Scientist: This site on a bacterial 8-oxo-dGTP diphosphatase mixes arginines and glutamates with glycines, a proline and a tyrosine. How does a binder cover such a surface without stripping water from polar groups and leaving them unpaired? We begin with a 94-residue helical minibinder.

Target: MNESAPRHTGSSIIIHDGRGSVLLFLRDDKKEIPYPGMWDLPGGHVEAGETPYRCIVREMMEEIETDVEGCRPFRRYEFRDRTEHVFEMRLELDLERTTLHEGQLLRWFTRGETERTELAYGFNRVLGEWFEAFSG

Starting binder: MSEKEKKELFEIAKKVVKEVLGGDADDSEAEFYVYMFSNPKRFKKYAEMVAEVNKKNLEEDLKVLKELLKSKKLTPEMLKSLKEVEKILKKVLQ

A model of the two together, with the target as the first chain:
């Protein structure tokens, strides 16, 4: 049985420490999911009846118990599999105290580390553009 | 600002973000600005943090704010909040 997956709308967030590092999570290493064991931006699928902004606020509370209300829209990206709404927020998180409900672990990545790491879902381009626009 | 006024500001902001930021702007931008501009104390904390790393974002925020201030549908409470935010923005941007 051959089924094409429909495109979806997604929301993701660049949480950064204001010192040049961004928050990534390591996806579960399960063969049945896309991009197993790869580093990814936090986020999720937009549900029916919610905006991309509401989605990212909901997803971050569910996944890492973190309130990102007030995150700023950065850019919208059209990928083959989805429309991705990317947000950004400067937010100081202590990762030893941060709960992670999905994925293997959270880690701060510097710009150079993101450039040396193949990220899930084409996010290398997104982070490259973010670092070019907003790195100080 | 009351919840009714926030809903009214949201409807104004939906039009303004498309005019200022372009046709790709959507309700998410409007939601961000209502959240931030309806509470000047919250906005001040945000603006001070962002000014350290990305004043271009604050310059864009000011463009949206100035267009909102042109609306004839603002209540006195909306106008008070937006004017306070304007003072904060001008101070952090110099």
């Amino acid at each position: 049985m051959n089924e094409s997956a429909p495109r979806h709308t997604g929301s993701s967030i660049i949480i950064h420490d204001g010192r040049g590092s961004v928050l990534l999570f390591l996806r579960d290493d399960k063969k049945e999911i896309p991009y197993p064991g790869m580093w990814d931006l936090p986020g999720g699928h937009v549900e029916a009846g919610e905006t991309p902004y509401r989605c990212i606020v909901r997803e971050m509370m569910e996944e890492i118990e973190t309130d990102v209300e007030g995150c700023r829209p950065f850019r919208r990206y059209e990928f083959r599999d989805r429309t991705e709404h990317v947000f950004e927020m400067r937010l100081e998180l202590d990762l030893e105290r941060t709960t992670l409900h999905e994925g293997q672990l959270l880690r701060w990545f510097t710009r150079g580390e993101t450039e040396r790491t193949e990220l899930a879902y084409g996010f290398n381009r997104v982070l490259g553009e973010w670092f070019e626009a907003f790195s100080g | 600002m009351s919840e009714k006024e926030k809903k009214e500001l949201f409807e104004i902001a939906k039009k303004v973000v498309k005019e200022v930021l372009g046709g790709d702007a959507d309700d998410s931008e409007a939601e961000f600005y209502v959240y931030m501009f309806s509470n000047p104390k919250r906005f001040k904390k945000y603006a001070e943090m962002v000014a350290e790393v990305n004043k271009k974002n604050l310059e864009e925020d000011l463009k949206v704010l100035k267009e909102l201030l042109k609306s004839k549908k603002l209540t006195p409470e909306m106008l008070k909040s937006l004017k306070e935010v304007e003072k904060i923005l001008k101070k952090v941007l110099q």

Colleague: We can compare each variant with the current lead, the best design up to that point. All structures and outcomes here are computed predictions, not laboratory measurements.

Scientist: The binder's E31, in helix 2, hydrogen-bonds to target T51 and rests against both T51 and Y53. What does E31Q do?

Colleague: Predicted affinity falls sharply, and the binder can no longer be placed reliably on the target. Glutamine has nearly the shape of glutamate, which suggests that the negative charge matters.

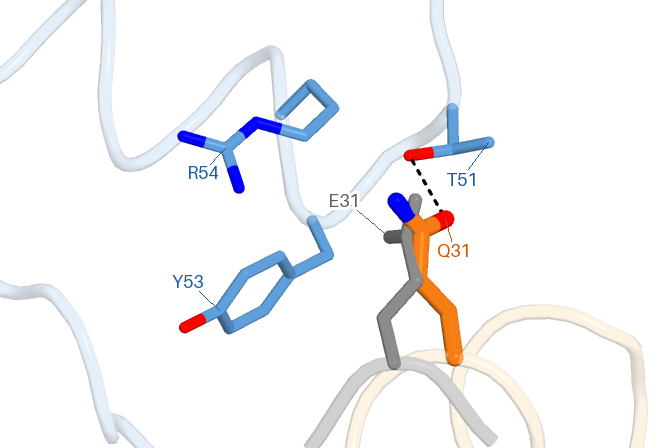
E31Q is shown with the old side chain in gray, the new one in orange, and target T51, Y53 and R54 in blue. Here and below, any dashes link polar atoms that lie close in one sampled model; the description keeps to bonds found in a majority of the models.

Scientist: And E31S, which puts a small hydroxyl group there?

Colleague: The modelled interface deteriorates badly, leaving no dependable contacts to inspect. Serine can form hydrogen bonds, but it probably lacks both the reach and the charge needed here.

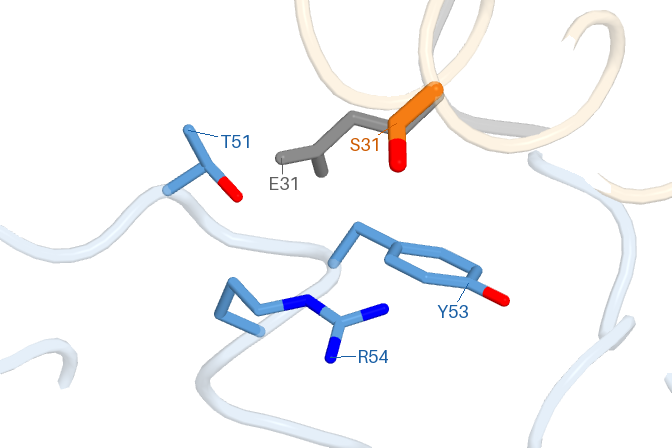
E31S is overlaid on the earlier design's pose, beside target T51, Y53 and R54.

Scientist: Binder K73 sits in a loop with no lasting target contact. What about reversing its charge with K73E?

Colleague: Predicted affinity is essentially unchanged. The new glutamate finds no steady partner either. Elsewhere, a salt bridge appears between binder E31 and target R54, without evident benefit, so the mutation is not kept.

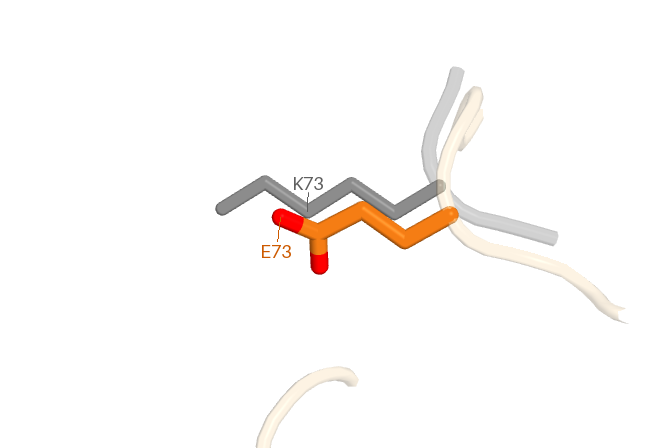
K73E is shown with no target residue near enough to draw.

Scientist: Back at binder E31, what if E31W offers a large ring to target T51 and Y53?

Colleague: That is expected to be a much weaker binder, and its placement is uncertain. Bulk may contribute, but loss of the carboxylate is the explanation it shares with glutamine and serine.

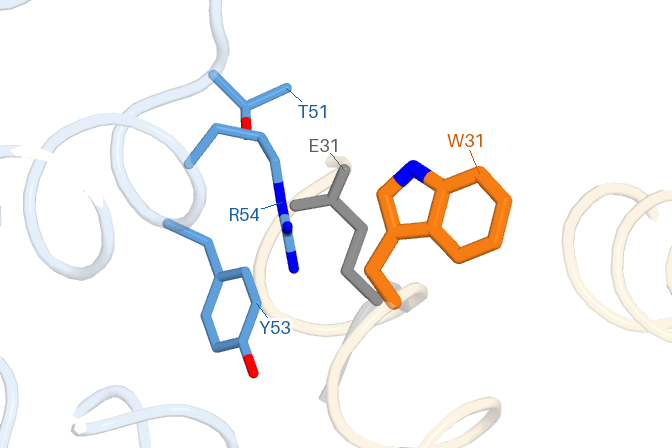
E31W is superimposed on the earlier design's pose near target T51, Y53 and R54.

Scientist: How does E31L fare, with a smaller hydrophobic side chain in the same spot?

Colleague: The predicted effect is strongly negative, with no trustworthy arrangement of the complex. Leucine could in principle lie against a tyrosine, but its side chain cannot replace the hydrogen bond to target T51.

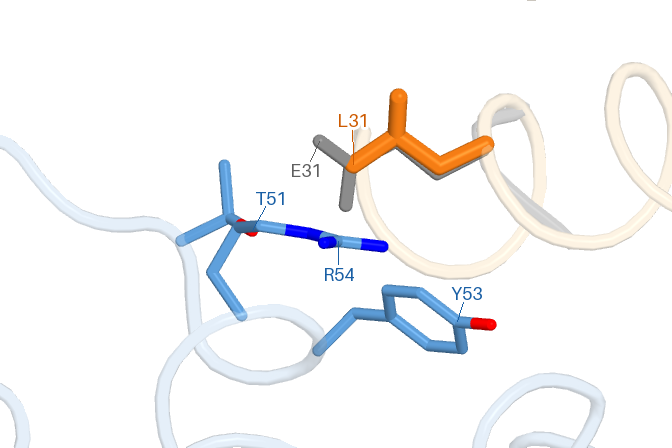
Target T51, Y53 and R54 accompany E31L, placed on the earlier design's pose.

Scientist: And E31I, which branches closer to the backbone?

Colleague: It is predicted to destabilize the complex severely, again without a clear binding mode. Polar, aromatic and aliphatic replacements all do poorly, so I infer a preference for the acid, perhaps helped by the nearby positive charge of target R54.

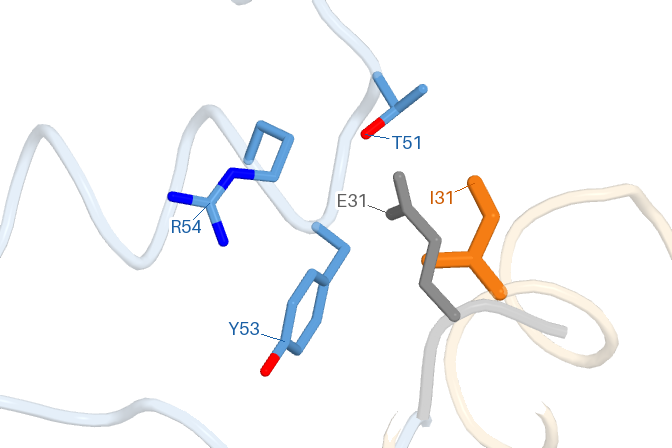
E31I appears alongside target T51, Y53 and R54.

Scientist: Binder N57, in helix 4, hydrogen-bonds to target R72 and E88. It also leans on R72 and bonds to it through its own backbone. What happens with N57W?

Colleague: Predicted affinity falls. Tryptophan keeps the backbone bond and lies against both target residues, but the side-chain hydrogen bonds disappear, and binder V53 loses contact with target G18. Packing apparently does not repay the lost polar pairing.

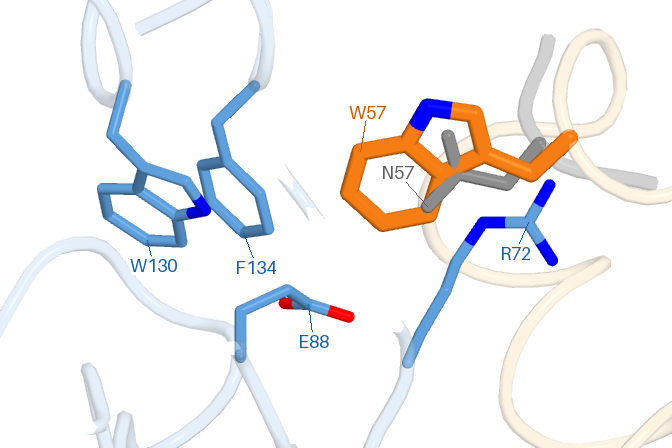
N57W is drawn among target R72, E88, W130 and F134.

Scientist: In the same helix, binder E60 forms a salt bridge with target R72. What does E60Y give?

Colleague: A much weaker binder is expected, with no reliable docking geometry. An aromatic ring can stack on arginine, but this position probably depends on charge pairing.

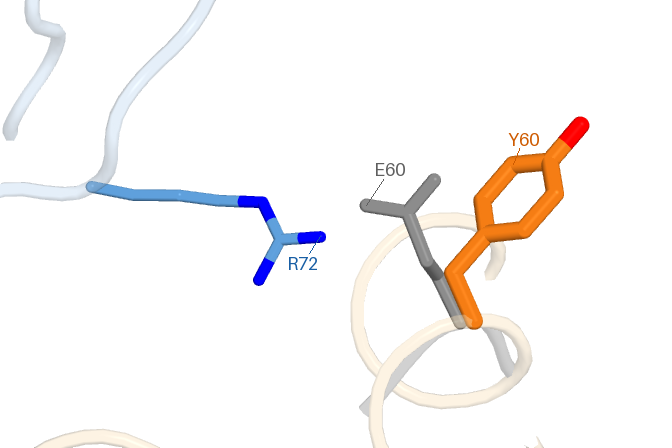
E60Y is shown with target R72.

Scientist: Binder Y35, in helix 2, lies against target E69 and G70. How does Y35K do?

Colleague: The modelled interface deteriorates greatly, and its contacts become too uncertain to read. Although lysine might seem to suit target E69, a flexible, charged chain may be a poor substitute for the ring's packing surface.

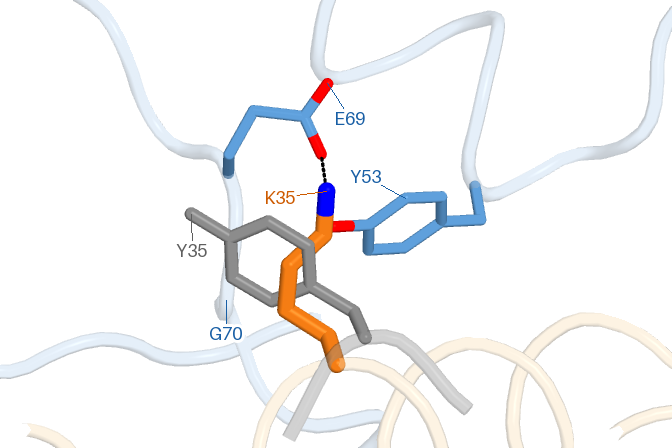
Y35K is pictured beside target Y53, E69 and G70.

Scientist: What about N57H, at the binder asparagine linking target R72 and E88?

Colleague: Predicted affinity falls steeply, and no convincing pose emerges. Histidine can donate and accept hydrogen bonds, but presumably not with asparagine's geometry. The contacts do not explain why it fares worse than tryptophan. The starting design is still the current lead.

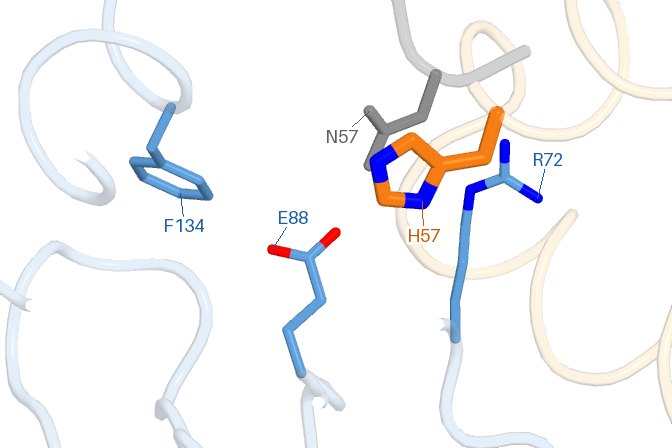
N57H is displayed with target R72, E88 and F134.

Scientist: Binder M49, in helix 3, rests on target R90. What follows from M49N?

Colleague: The modelled interface improves greatly, and this variant becomes the current lead. N49 still rests on R90, but now hydrogen-bonds to that arginine's backbone, while its own backbone also bonds to R90. The short amide probably adds directional pairing that methionine's side chain cannot supply.

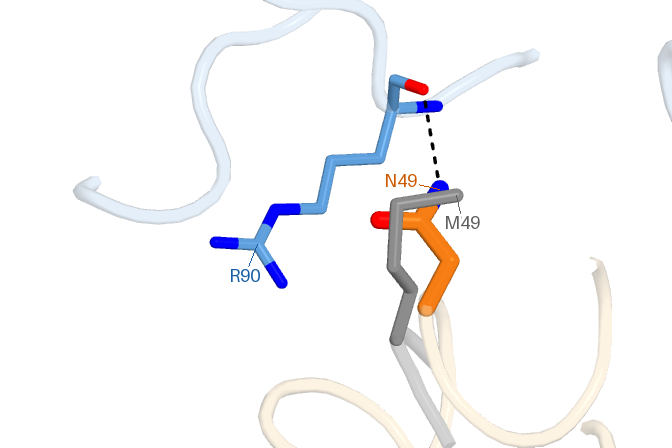
M49N is seen next to target R90.

Scientist: With N49 in place, what does Y35I do at the binder tyrosine that touches target E69 and G70?

Colleague: Predicted affinity rises, so Y35I joins M49N in the current lead. Isoleucine contacts target Y53 instead. A compact hydrocarbon plausibly suits that aromatic neighbour, and the lysine result also fits a preference for nonpolar packing here.

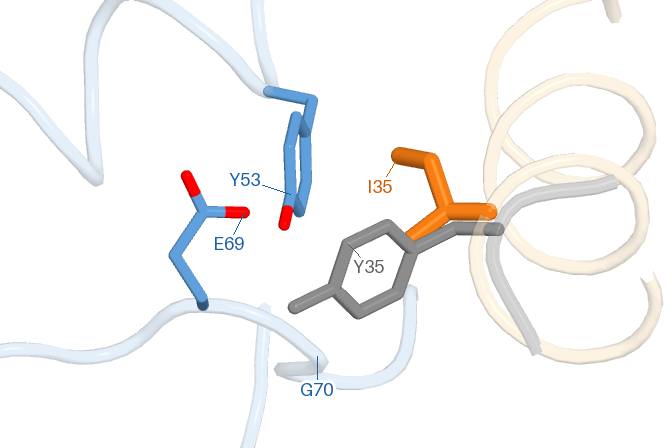
Y35I is drawn with target Y53, E69 and G70.

Scientist: Binder E77, in helix 5, has no regular partner on the target. Does E77A change anything?

Colleague: The predicted effect is about neutral. Alanine makes no steady contact either, as one would expect outside the interface. The current lead retains E77.

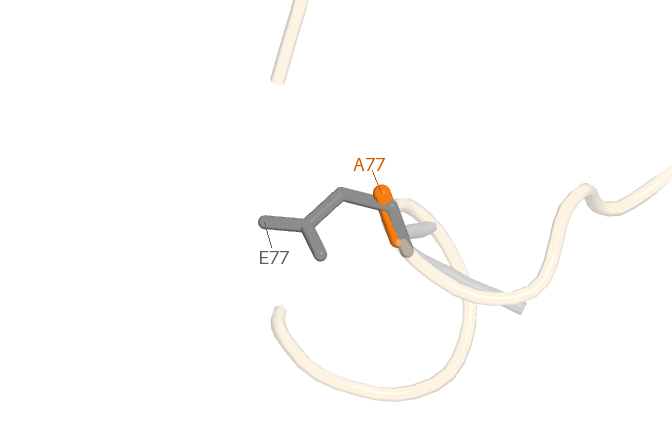
E77A appears without target residues, none being close enough to include.

Scientist: Binder F32, in helix 2, covers target C71, R72 and P73 in the current lead. What about F32L?

Colleague: It is predicted to destabilize the complex greatly, leaving the binder's position unresolved. Leucine is also hydrophobic, so the broad, flat shape of the ring is probably what this stretch needs.

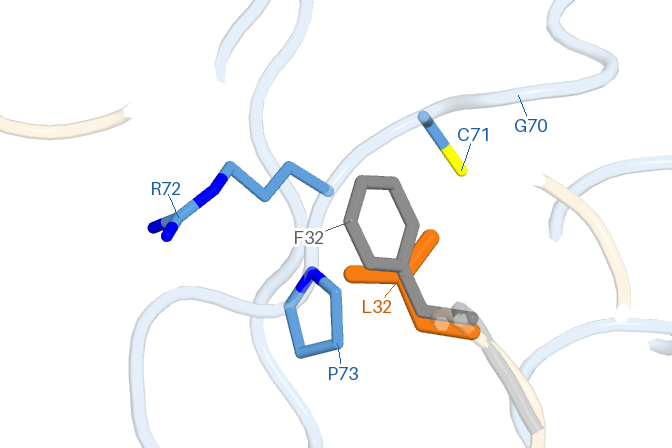
F32L is mapped onto the earlier design's pose, with target G70, C71, R72 and P73.

Scientist: The current lead has a salt bridge from its loop residue D26 to target R76. How does D26K turn out?

Colleague: Predicted affinity falls a long way. Lysine only grazes R76, and the backbone hydrogen bonds from binder D24 to target R76 and from binder N57 to target R72 are lost. Binder R42 gains contact with target E69, apparently too little to compensate. Replacing attraction with repulsion probably disturbs more than the loop itself.

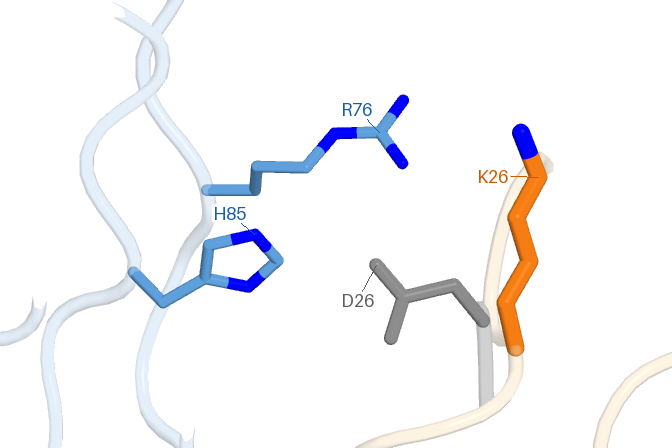
D26K is shown near target R76 and H85.

Scientist: Binder N54, in another loop, just brushes target F134. What is the effect of N54W?

Colleague: It is expected to be a weaker binder. Yet tryptophan lies against target E88, W130, A133 and F134, so the contacts alone do not explain the result. The bulky ring might strain the loop or shield E88 from water.

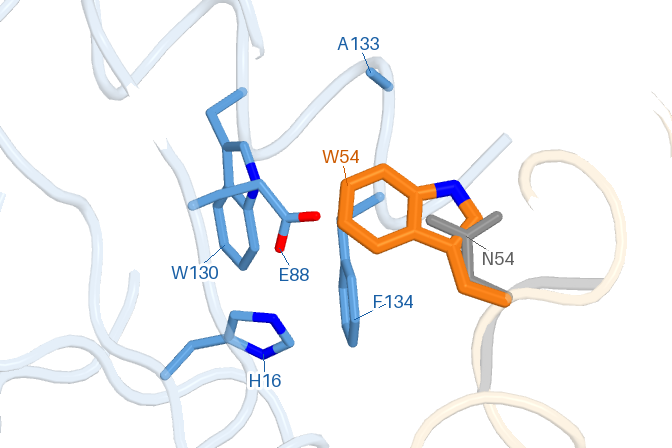
N54W is pictured among target H16, E88, W130, A133 and F134.

Scientist: Binder D61, in helix 4, forms a salt bridge with target R72. What happens with D61S?

Colleague: The predicted effect is negative. Serine hardly reaches R72, and binder Y46 stops packing against that arginine. Binder Y33 gains a hydrogen bond to it, and binder D26 settles against target R76, but these seem not to make up for the lost charge pair. D61 stays.

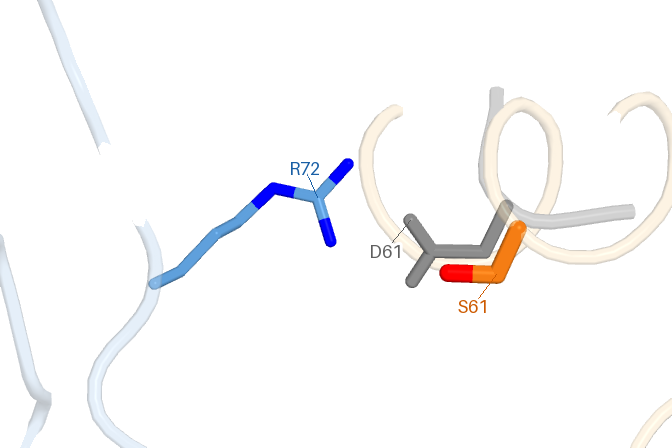
D61S is displayed beside target R72.

Scientist: Binder E29, in helix 2, sits against target P73. What does E29W do?

Colleague: It is predicted to stabilize the complex, and it enters the current lead. Tryptophan spans target R72 as well as P73, while binder D26 gains packing against target R76. Glutamate has no salt bridge to lose here, and a broad ring probably makes better use of the proline and arginine surfaces.

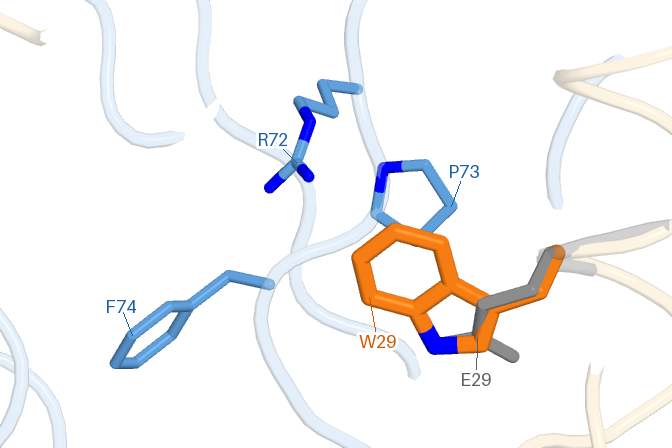
E29W is drawn beside target R72, P73 and F74.

Scientist: Which design comes out best overall?

Colleague: The one carrying E29W+Y35I+M49N. Its interface is modelled with confidence, and it is expected to be a much stronger binder than the starting design.

Its sequence is: MSEKEKKELFEIAKKVVKEVLGGDADDSWAEFYVIMFSNPKRFKKYAENVAEVNKKNLEEDLKVLKELLKSKKLTPEMLKSLKEVEKILKKVLQ

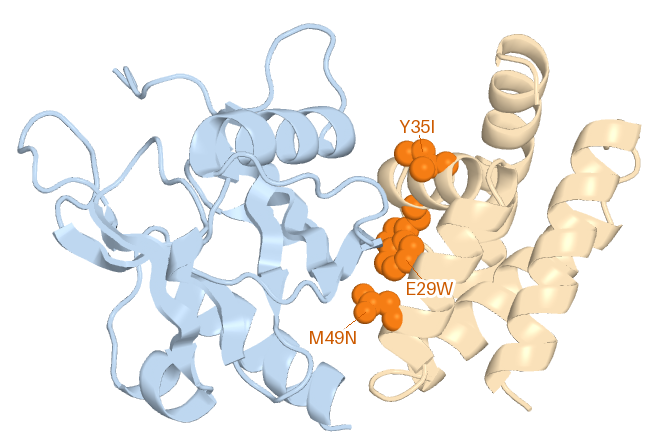
The whole complex shows the target in pale blue and the binder in pale orange, with the side chains of E29W+Y35I+M49N as orange spheres.

Scientist: So what does this target want from a binder?

Colleague: The predictions favor acids facing its arginines: binder D26 at target R76, and binder E60 and D61 at target R72. Binder E52 also pairs with target R90, though no variant tests it. Glutamate is likewise preferred at binder position 31, beside target T51 and Y53. Small amides suit binder positions 49 and 57, the former hydrogen-bonding to target R90 and the latter to target R72 and E88.

For packing, they favor aromatic rings at binder positions 29 and 32, over target R72 and P73, and a compact hydrophobic side chain at binder position 35, against target Y53. They argue against removing the tested acids that form salt bridges or hydrogen bonds, placing lysine at binder positions 26 or 35, shrinking binder F32 to leucine, or putting bulky rings at binder positions 54 and 57. Added bulk is favored where it extends existing packing without sacrificing a polar partner.